The target is a virulence factor domain-containing protein from the Terrabacteria group.

Target sequence: MASYQVMYWKHIPSQVKAWDGEAEAKRMLPDYFQAAIDAYAMKDGSTDMDAYLEGWRWGPVEERAGGPQEVVGSLVEELTAANPRSRLLDPKPE

Starting nanobody, numbered sequentially along the chain: QVQLQESGGGLVQAGGSLRLSCTTSGFTRDILGISWFRQAPGEEREFVGAILVYLGGTDYADSVKGRFTISRDNAKNTFYLQMNSLKTEDTAVYYCAKLDLDQAGDGGRGTDYWGQGTQVTVSS

Here is the predicted structure of the unmutated complex.
């Protein structure tokens, strides 16, 4: 069993980490996630340093079977599948 | 694991300039920015300025605004602090600290780890 968290900027995931005791693994999502974060920050005016940094948060701690490396790999696959490039980079009216 | 190393300190006369370097041991996508701090003997550490990697934004303490500039050399994983119009009150040990995603998610600005720093001494 490993514990894990997903890092977000507002609603957009950016990285995952997992740990089991002192063993730890981290994995960045594909580069287009960061591109989406930047595009969203520019669009909603969160471009000054304080506003941008306030957007980062860890999601809840959860657990999953497997070691840390296996867990971060499956999380990256799941988050990438749920958030294809076109979905993140295609702005929608509010 | 990213490591930071400060260099470029020295002795300079008031009104002079110095450029400090903060070199990463490797480039990673999880580094959000670099902050510069300084500490004079018997004083608390003081924020000097910061730069964000992805958006390129900068921020400076009022005491150095207009005199100090932070920049980045993408080709060398190096951040610079250009210090112009130096004053004797700028004498301090200067430190760089990284801000990574772990620290940002915890609300921090990357202040838990400090290297040895680099001494800047400004003489009149």
């Amino acid at each position: 069993m490993a514990s894990y968290q997903v890092m977000y900027w507002k609603h957009i995931p950016s990285q995952v980490k997992a740990w089991d005791g002192e063993a730890e693994a981290k994995r960045m999502l594909p580069d287009y996630f960061q591109a989406a974060i930047d595009a969203y920050a520019m669009k909603d005016g969160s471009t000054d340093m304080d506003a941008y940094l306030e957007g980062w948060r860890w999601g809840p701690v959860e657990e999953r079977a497997g070691g840390p490396q296996e867990v971060v790999g499956s999380l990256v696959e799941e988050l990438t599948a749920a958030n294809p490039r076109s979905r993140l980079l295609d702005p929608k009216p509010e | 694991q990213v490591q930071l190393q400060e260099s470029g300190g020295g002795l300079v006369q008031a009104g002079g300039s110095l450029r400090l370097s903060c070199t990463t041991s490797g480039f990673t996508r999880d580094i959000l920015g670099i902050s510069w701090f300084r500490q004079a003997p018997g004083e608390e550490r003081e924020f000097v300025g910061a730069i964000l990697v992805y958006l390129g934004g900068t921020d400076y303490a009022d005491s150095v605004k207009g005199r100090f500039t932070i920049s980045r050399d993408n080709a060398k994983n190096t951040f610079y602090l250009q210090m112009n119009s130096l004053k004797t009150e700028d004498t301090a040990v200067y430190y760089c600290a990284k801000l990574d995603l772990d620290q940002a998610g915890d609300g921090g600005r990357g202040t838990d780890y400090w290297g040895q720093g680099t001494q800047v001494t400004v003489s009149s």

All structures and binding effects described here are computed rather than measured.

The first candidate changes G to T at position 57 and L to K at position 101, and predicted affinity increases. In CDR2, T57 hydrogen bonds to the backbone of target T47 and rests on M49, which glycine only grazed. In CDR3, K101 keeps leucine's contact with target W56, exchanges Q15 and M28 for M7, and hydrogen bonds to S14. Both side chains combine packing with a polar bond, so either could be responsible. This candidate becomes the parent sequence, on which further replacements are made.

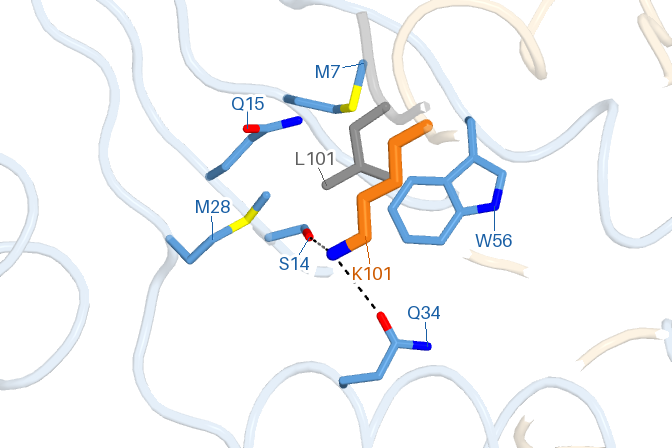
L to K at position 101, with the old side chain gray, the new one orange, and target residues including M7, S14 and W56 blue. Only one of the repeated predictions is pictured each time, with dashes for its possible hydrogen bonds; only those that persist from model to model count as bonds in the text.

Changing L to R at position 55 and R to Y at position 109 lowers predicted affinity. R55 retains target M42 but loses leucine's packing against D38 and Y52. Y109 reaches target L53 but trades a salt bridge to D50 for a hydrogen bond. Binder T57 also loses its hydrogen bond, and the parent sequence stands.

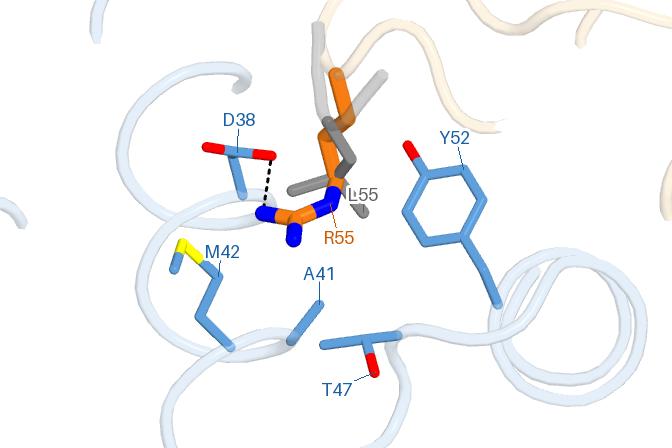
L to R at position 55, beside target D38, M42 and Y52.

With D to N at position 30, predicted affinity is essentially unchanged. This CDR1 residue gives up its salt bridge to target K26 and merely brushes M28, suggesting that the bridge contributes little. The replacement is not kept.

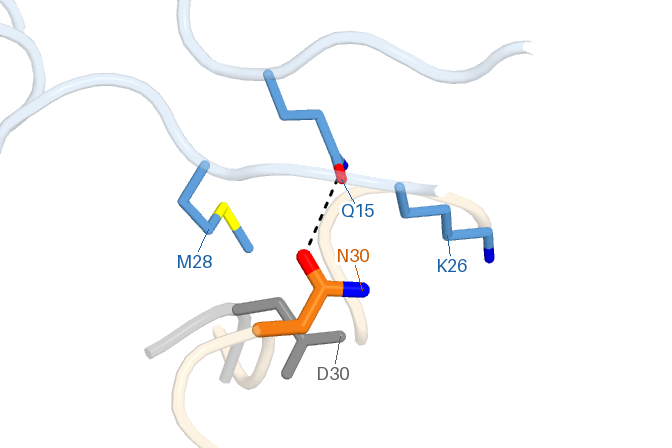
D to N at position 30, near target Q15, K26 and M28.

A candidate with Y to P at position 54 and R to N at position 109 is less likely to bind, by the model, and is dropped. In the parent sequence, Y54 only grazes target D38, while R109 lies against target M49 and pairs with D50. The candidate cannot be placed reliably, so its contacts are unknown. Proline may distort CDR2, and asparagine lacks arginine's reach and charge.

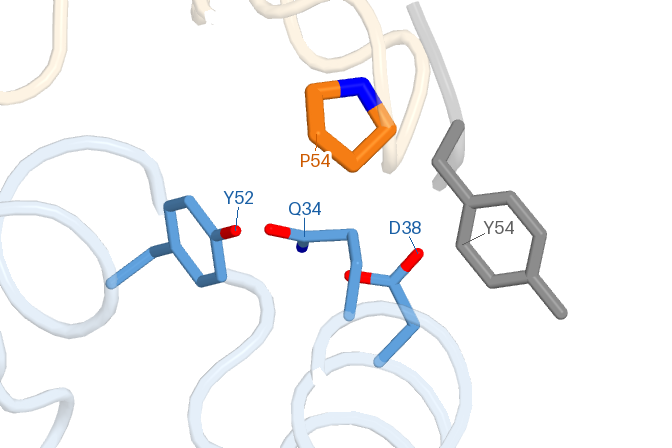
Y to P at position 54, with target Q34, D38 and Y52.

Replacing L with E at position 32 and R with K at position 109 also decreases predicted affinity, and neither is kept. Again no dependable complex emerges. Lysine preserves the charge that paired with target D50, whereas glutamate puts a carboxylate where leucine covered target W56. That is a plausible cost, though the two effects cannot be separated.

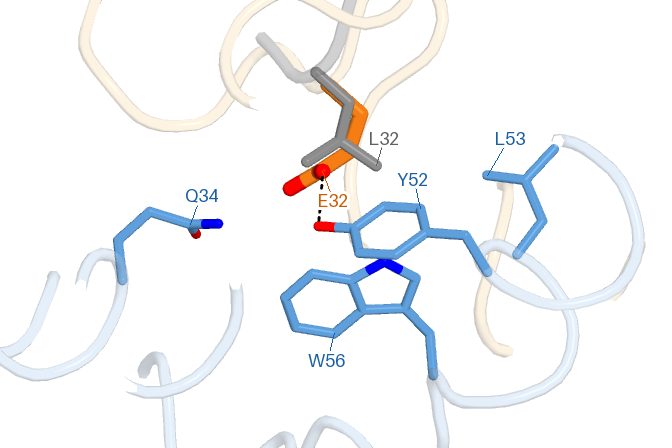
L to E at position 32, near target Y52, L53 and W56.

The next candidate carries T to R at position 57 and K to I at position 101, and its predicted affinity falls. R57 touches target T47 without bonding to its backbone. I101 packs against target M7, Q15, M28 and W56, but its side chain cannot bond to S14. Other contacts with target K26, M49 and L53 disappear too. Broader packing at position 101 apparently fails to offset these losses, and the parent sequence remains.

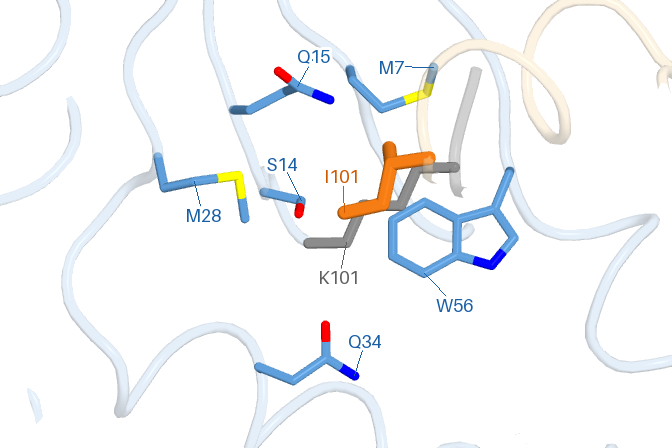
K to I at position 101, among target M7, S14, Q15, M28 and W56.

D to L at position 59 makes the nanobody less likely to bind, by the model, and is discarded. Both side chains contact target M49, and leucine removes a negative charge close to D50, so local chemistry does not explain the result. The cost may lie elsewhere: although binder K101 and D102 gain contacts, D30, A104 and R109 lose theirs with target K26, L53 and M49, respectively.

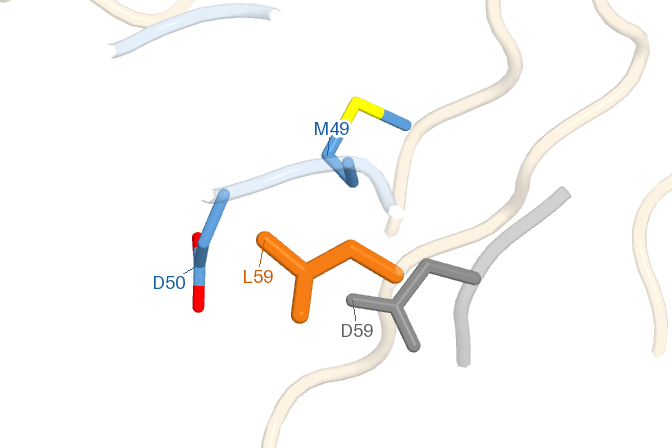
D to L at position 59, beside target M49 and D50.

When Y to H at position 54, G to A at position 105 and T to P at position 111 are combined, predicted affinity rises. H54 settles against target Q34 and D38 on a helix that tyrosine scarcely reached. A105 packs against the target strand at W56 and R57, whereas glycine made only glancing contacts. P111 has no persistent partner but might stiffen CDR3. No single replacement can be credited. The contacts lost by the previous candidate are lost here too, which weakens them as its explanation. All three replacements enter the parent sequence.

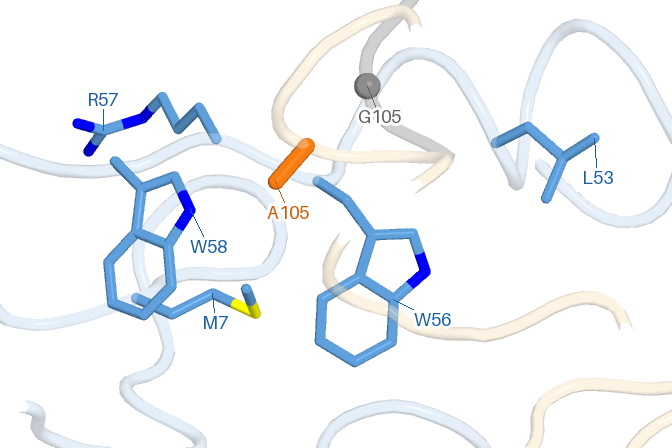
G to A at position 105, alongside target W56, R57 and W58.

G to K at position 33 increases predicted affinity and is carried forward. Glycine had no lasting contact, whereas lysine lies against target M49, probably through its hydrocarbon stem. Binder A50 now meets M49 as well, and binder L32 and R109 reach target L53. Meanwhile, binder H54 leaves target D38, and binder D59 no longer sits near the like-charged target D50. Filling this CDR1 position seems to improve the fit around M49 and L53.

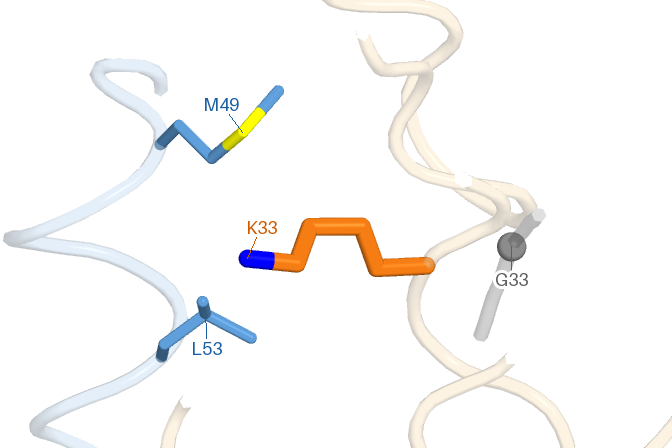
G to K at position 33, with target M49 and L53.

With I to M at position 34, K to I at position 101 and A to G at position 105, predicted affinity decreases, so the parent sequence is retained. Binder position 34 has no stable contact in either form. I101 keeps target M7 and W56 but forfeits hydrogen bonds to S14 and Q34. G105 forms a backbone hydrogen bond with target W58, yet surrenders alanine's packing on M7 and W56 through W58. Either loss could matter.

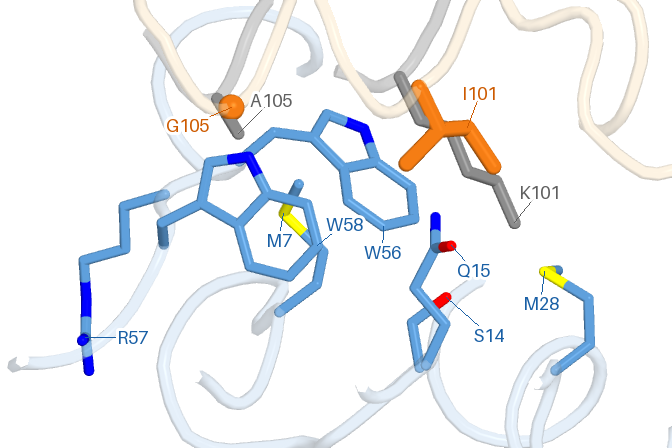
K to I at position 101 and A to G at position 105, with target M7, S14, W56 and W58.

A candidate combining L to F at position 32, L to W at position 55 and D to M at position 106 is far less likely to bind, by the model, and is rejected. F32 adds target Y52, and W55 adds target T47 and a hydrogen bond to D38, while M106 loses aspartate's bond to target W58. Binder H54 and D102 gain hydrogen bonds, but T57 and K101 lose theirs to target T47 and S14. The bulky rings may displace neighbouring loops, although the contacts do not readily explain so large a decline.

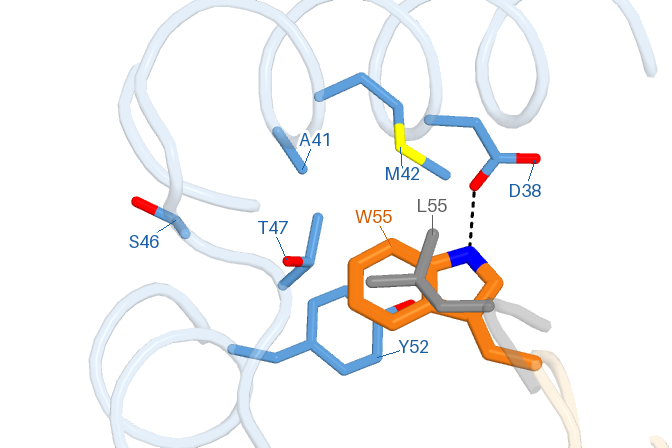
L to W at position 55, among target D38, A41, T47 and Y52.

Changing D to K at position 30, L to Y at position 55 and A to E at position 105 sharply decreases predicted affinity, and none is kept. No reliable binding arrangement is found. D30 was peripheral, but L55 fitted against target D38, A41 and Y52, and A105 against target M7 and W56 through W58. Extra bulk at the former site or charge at the latter may be poorly tolerated.

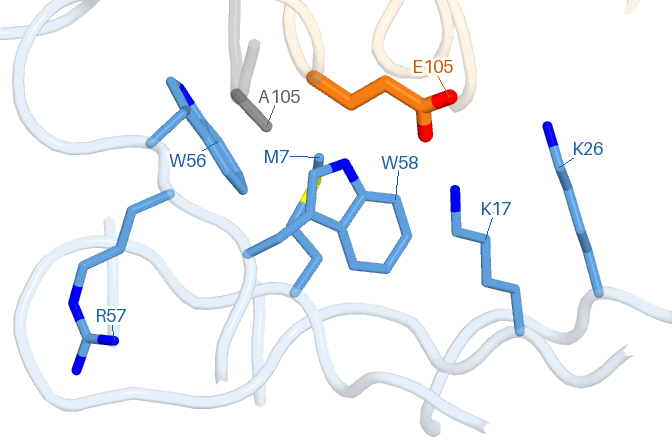
A to E at position 105, near target M7, W56, R57 and W58.

A to V at position 104 with R to K at position 109 leaves predicted affinity about level. V104 packs against target L53 and W56, where alanine only skimmed W56, but K109 loses arginine's packing and backbone hydrogen bond with target L53. Binder L99 and A105 also shed some packing. Gains and losses may cancel, and the parent sequence stays.

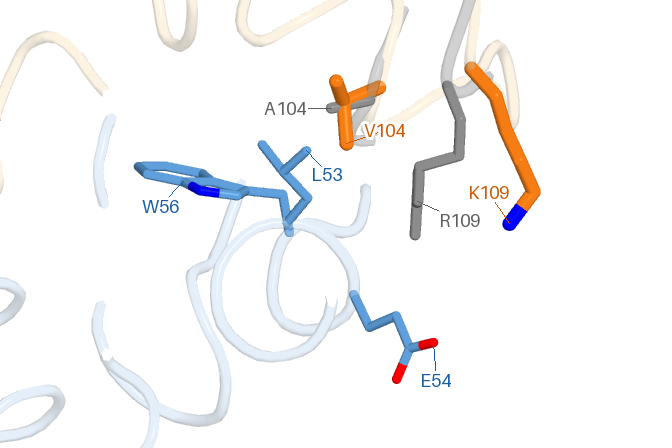
A to V at position 104 and R to K at position 109, with target L53, E54 and W56.

Another candidate introduces L to I at position 52, T to I at position 57 and A to I at position 105. Predicted affinity declines, and it is set aside. I52 adds target L53 as binder L99 loses it, and I105 reaches the same residues as alanine. I57 still touches target T47 but has no hydroxyl to bond with its backbone, one possible source of the decline.

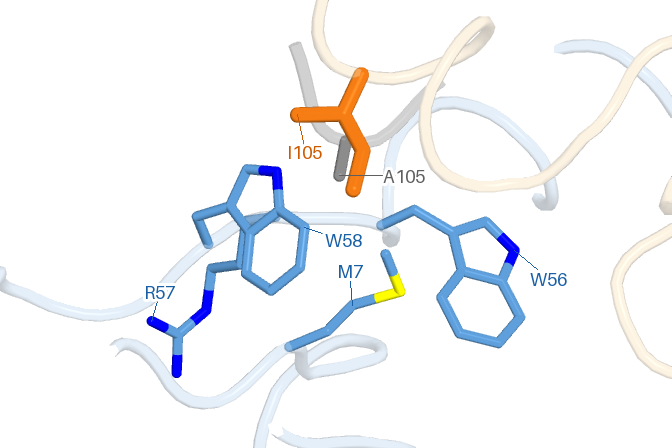
A to I at position 105, beside target M7, W56, R57 and W58.

T to R at position 57 and K to I at position 101 recur in the current parent sequence, and again predicted affinity decreases. R57 only skims target T47 through M49, losing the backbone bond, while I101 keeps its packing but loses the bonds to target S14 and Q34. The pair is discarded, and the repetition suggests that at least one of these polar anchors matters.

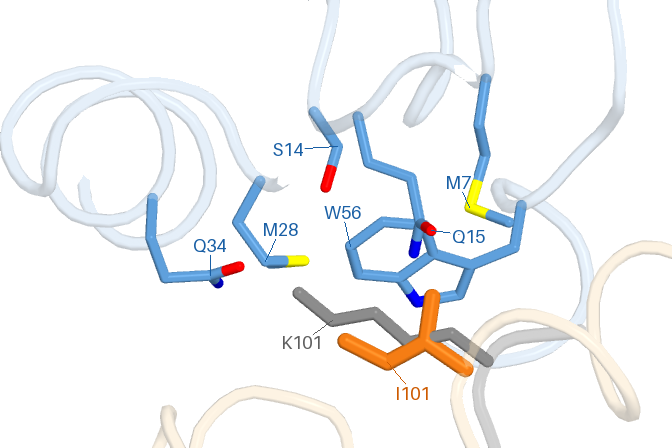
K to I at position 101, with target M7, S14, Q34 and W56.

D to S at position 30 together with D to S at position 106 makes binding more likely, by the model, and both are kept. S30 remains marginal near target M28, S106 loses the hydrogen bond to target W58, and binder L55 gains contact with target T47. These changes explain little, though removing two carboxylates may reduce the cost of shedding water at the interface edge.

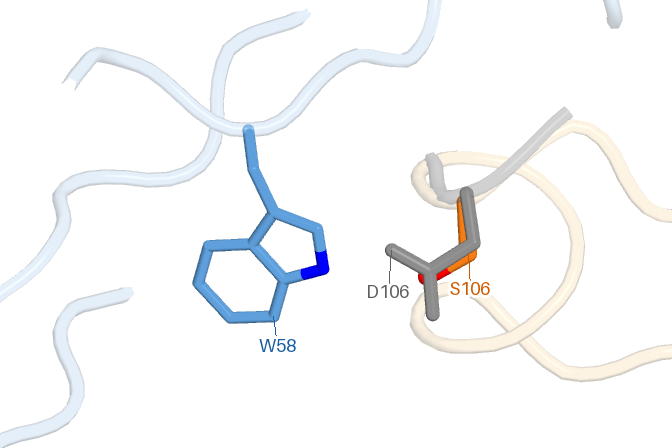
D to S at position 106, beside target W58.

This candidate is the best overall, with a confidently modelled interface and far higher predicted affinity than the starting nanobody.

Final sequence: QVQLQESGGGLVQAGGSLRLSCTTSGFTRSILKISWFRQAPGEEREFVGAILVHLGTTDYADSVKGRFTISRDNAKNTFYLQMNSLKTEDTAVYYCAKLDKDQAASGGRGPDYWGQGTQVTVSS

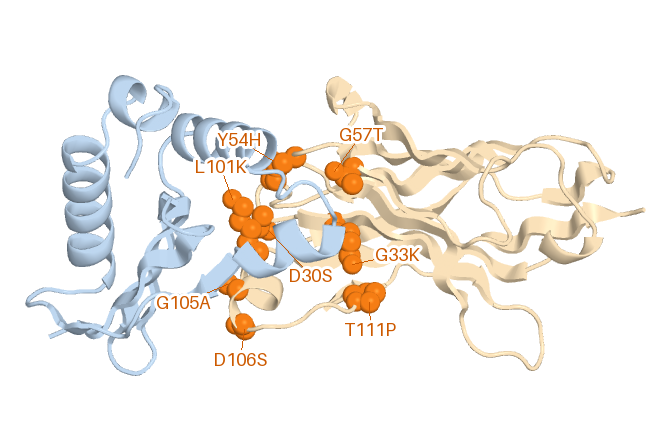
The final complex, with the target pale blue, the binder pale orange, and side chains that differ from the start as orange spheres.

The predictions favor a binder that covers target M49, Y52, L53 and W56 with aliphatic side chains, supplied by L32, L52, L55, L99 and K33, the only replacement shown to help on its own. They also favor polar anchors: T57 to the backbone of target T47, K101 to target S14 and Q34, and possibly R109 to the backbone of target L53. A small A105 suits the target's W56 to W58 strand, H54 fits beside target Q34, and positions 30 and 106 need no acidic group. Most of these preferences are inferred from combined replacements. With that caution, the predictions argue against large or charged residues at binder positions 32, 55 and 105, proline at 54, leucine at 59, and trading the hydrogen bonds at 57 and 101 for packing alone.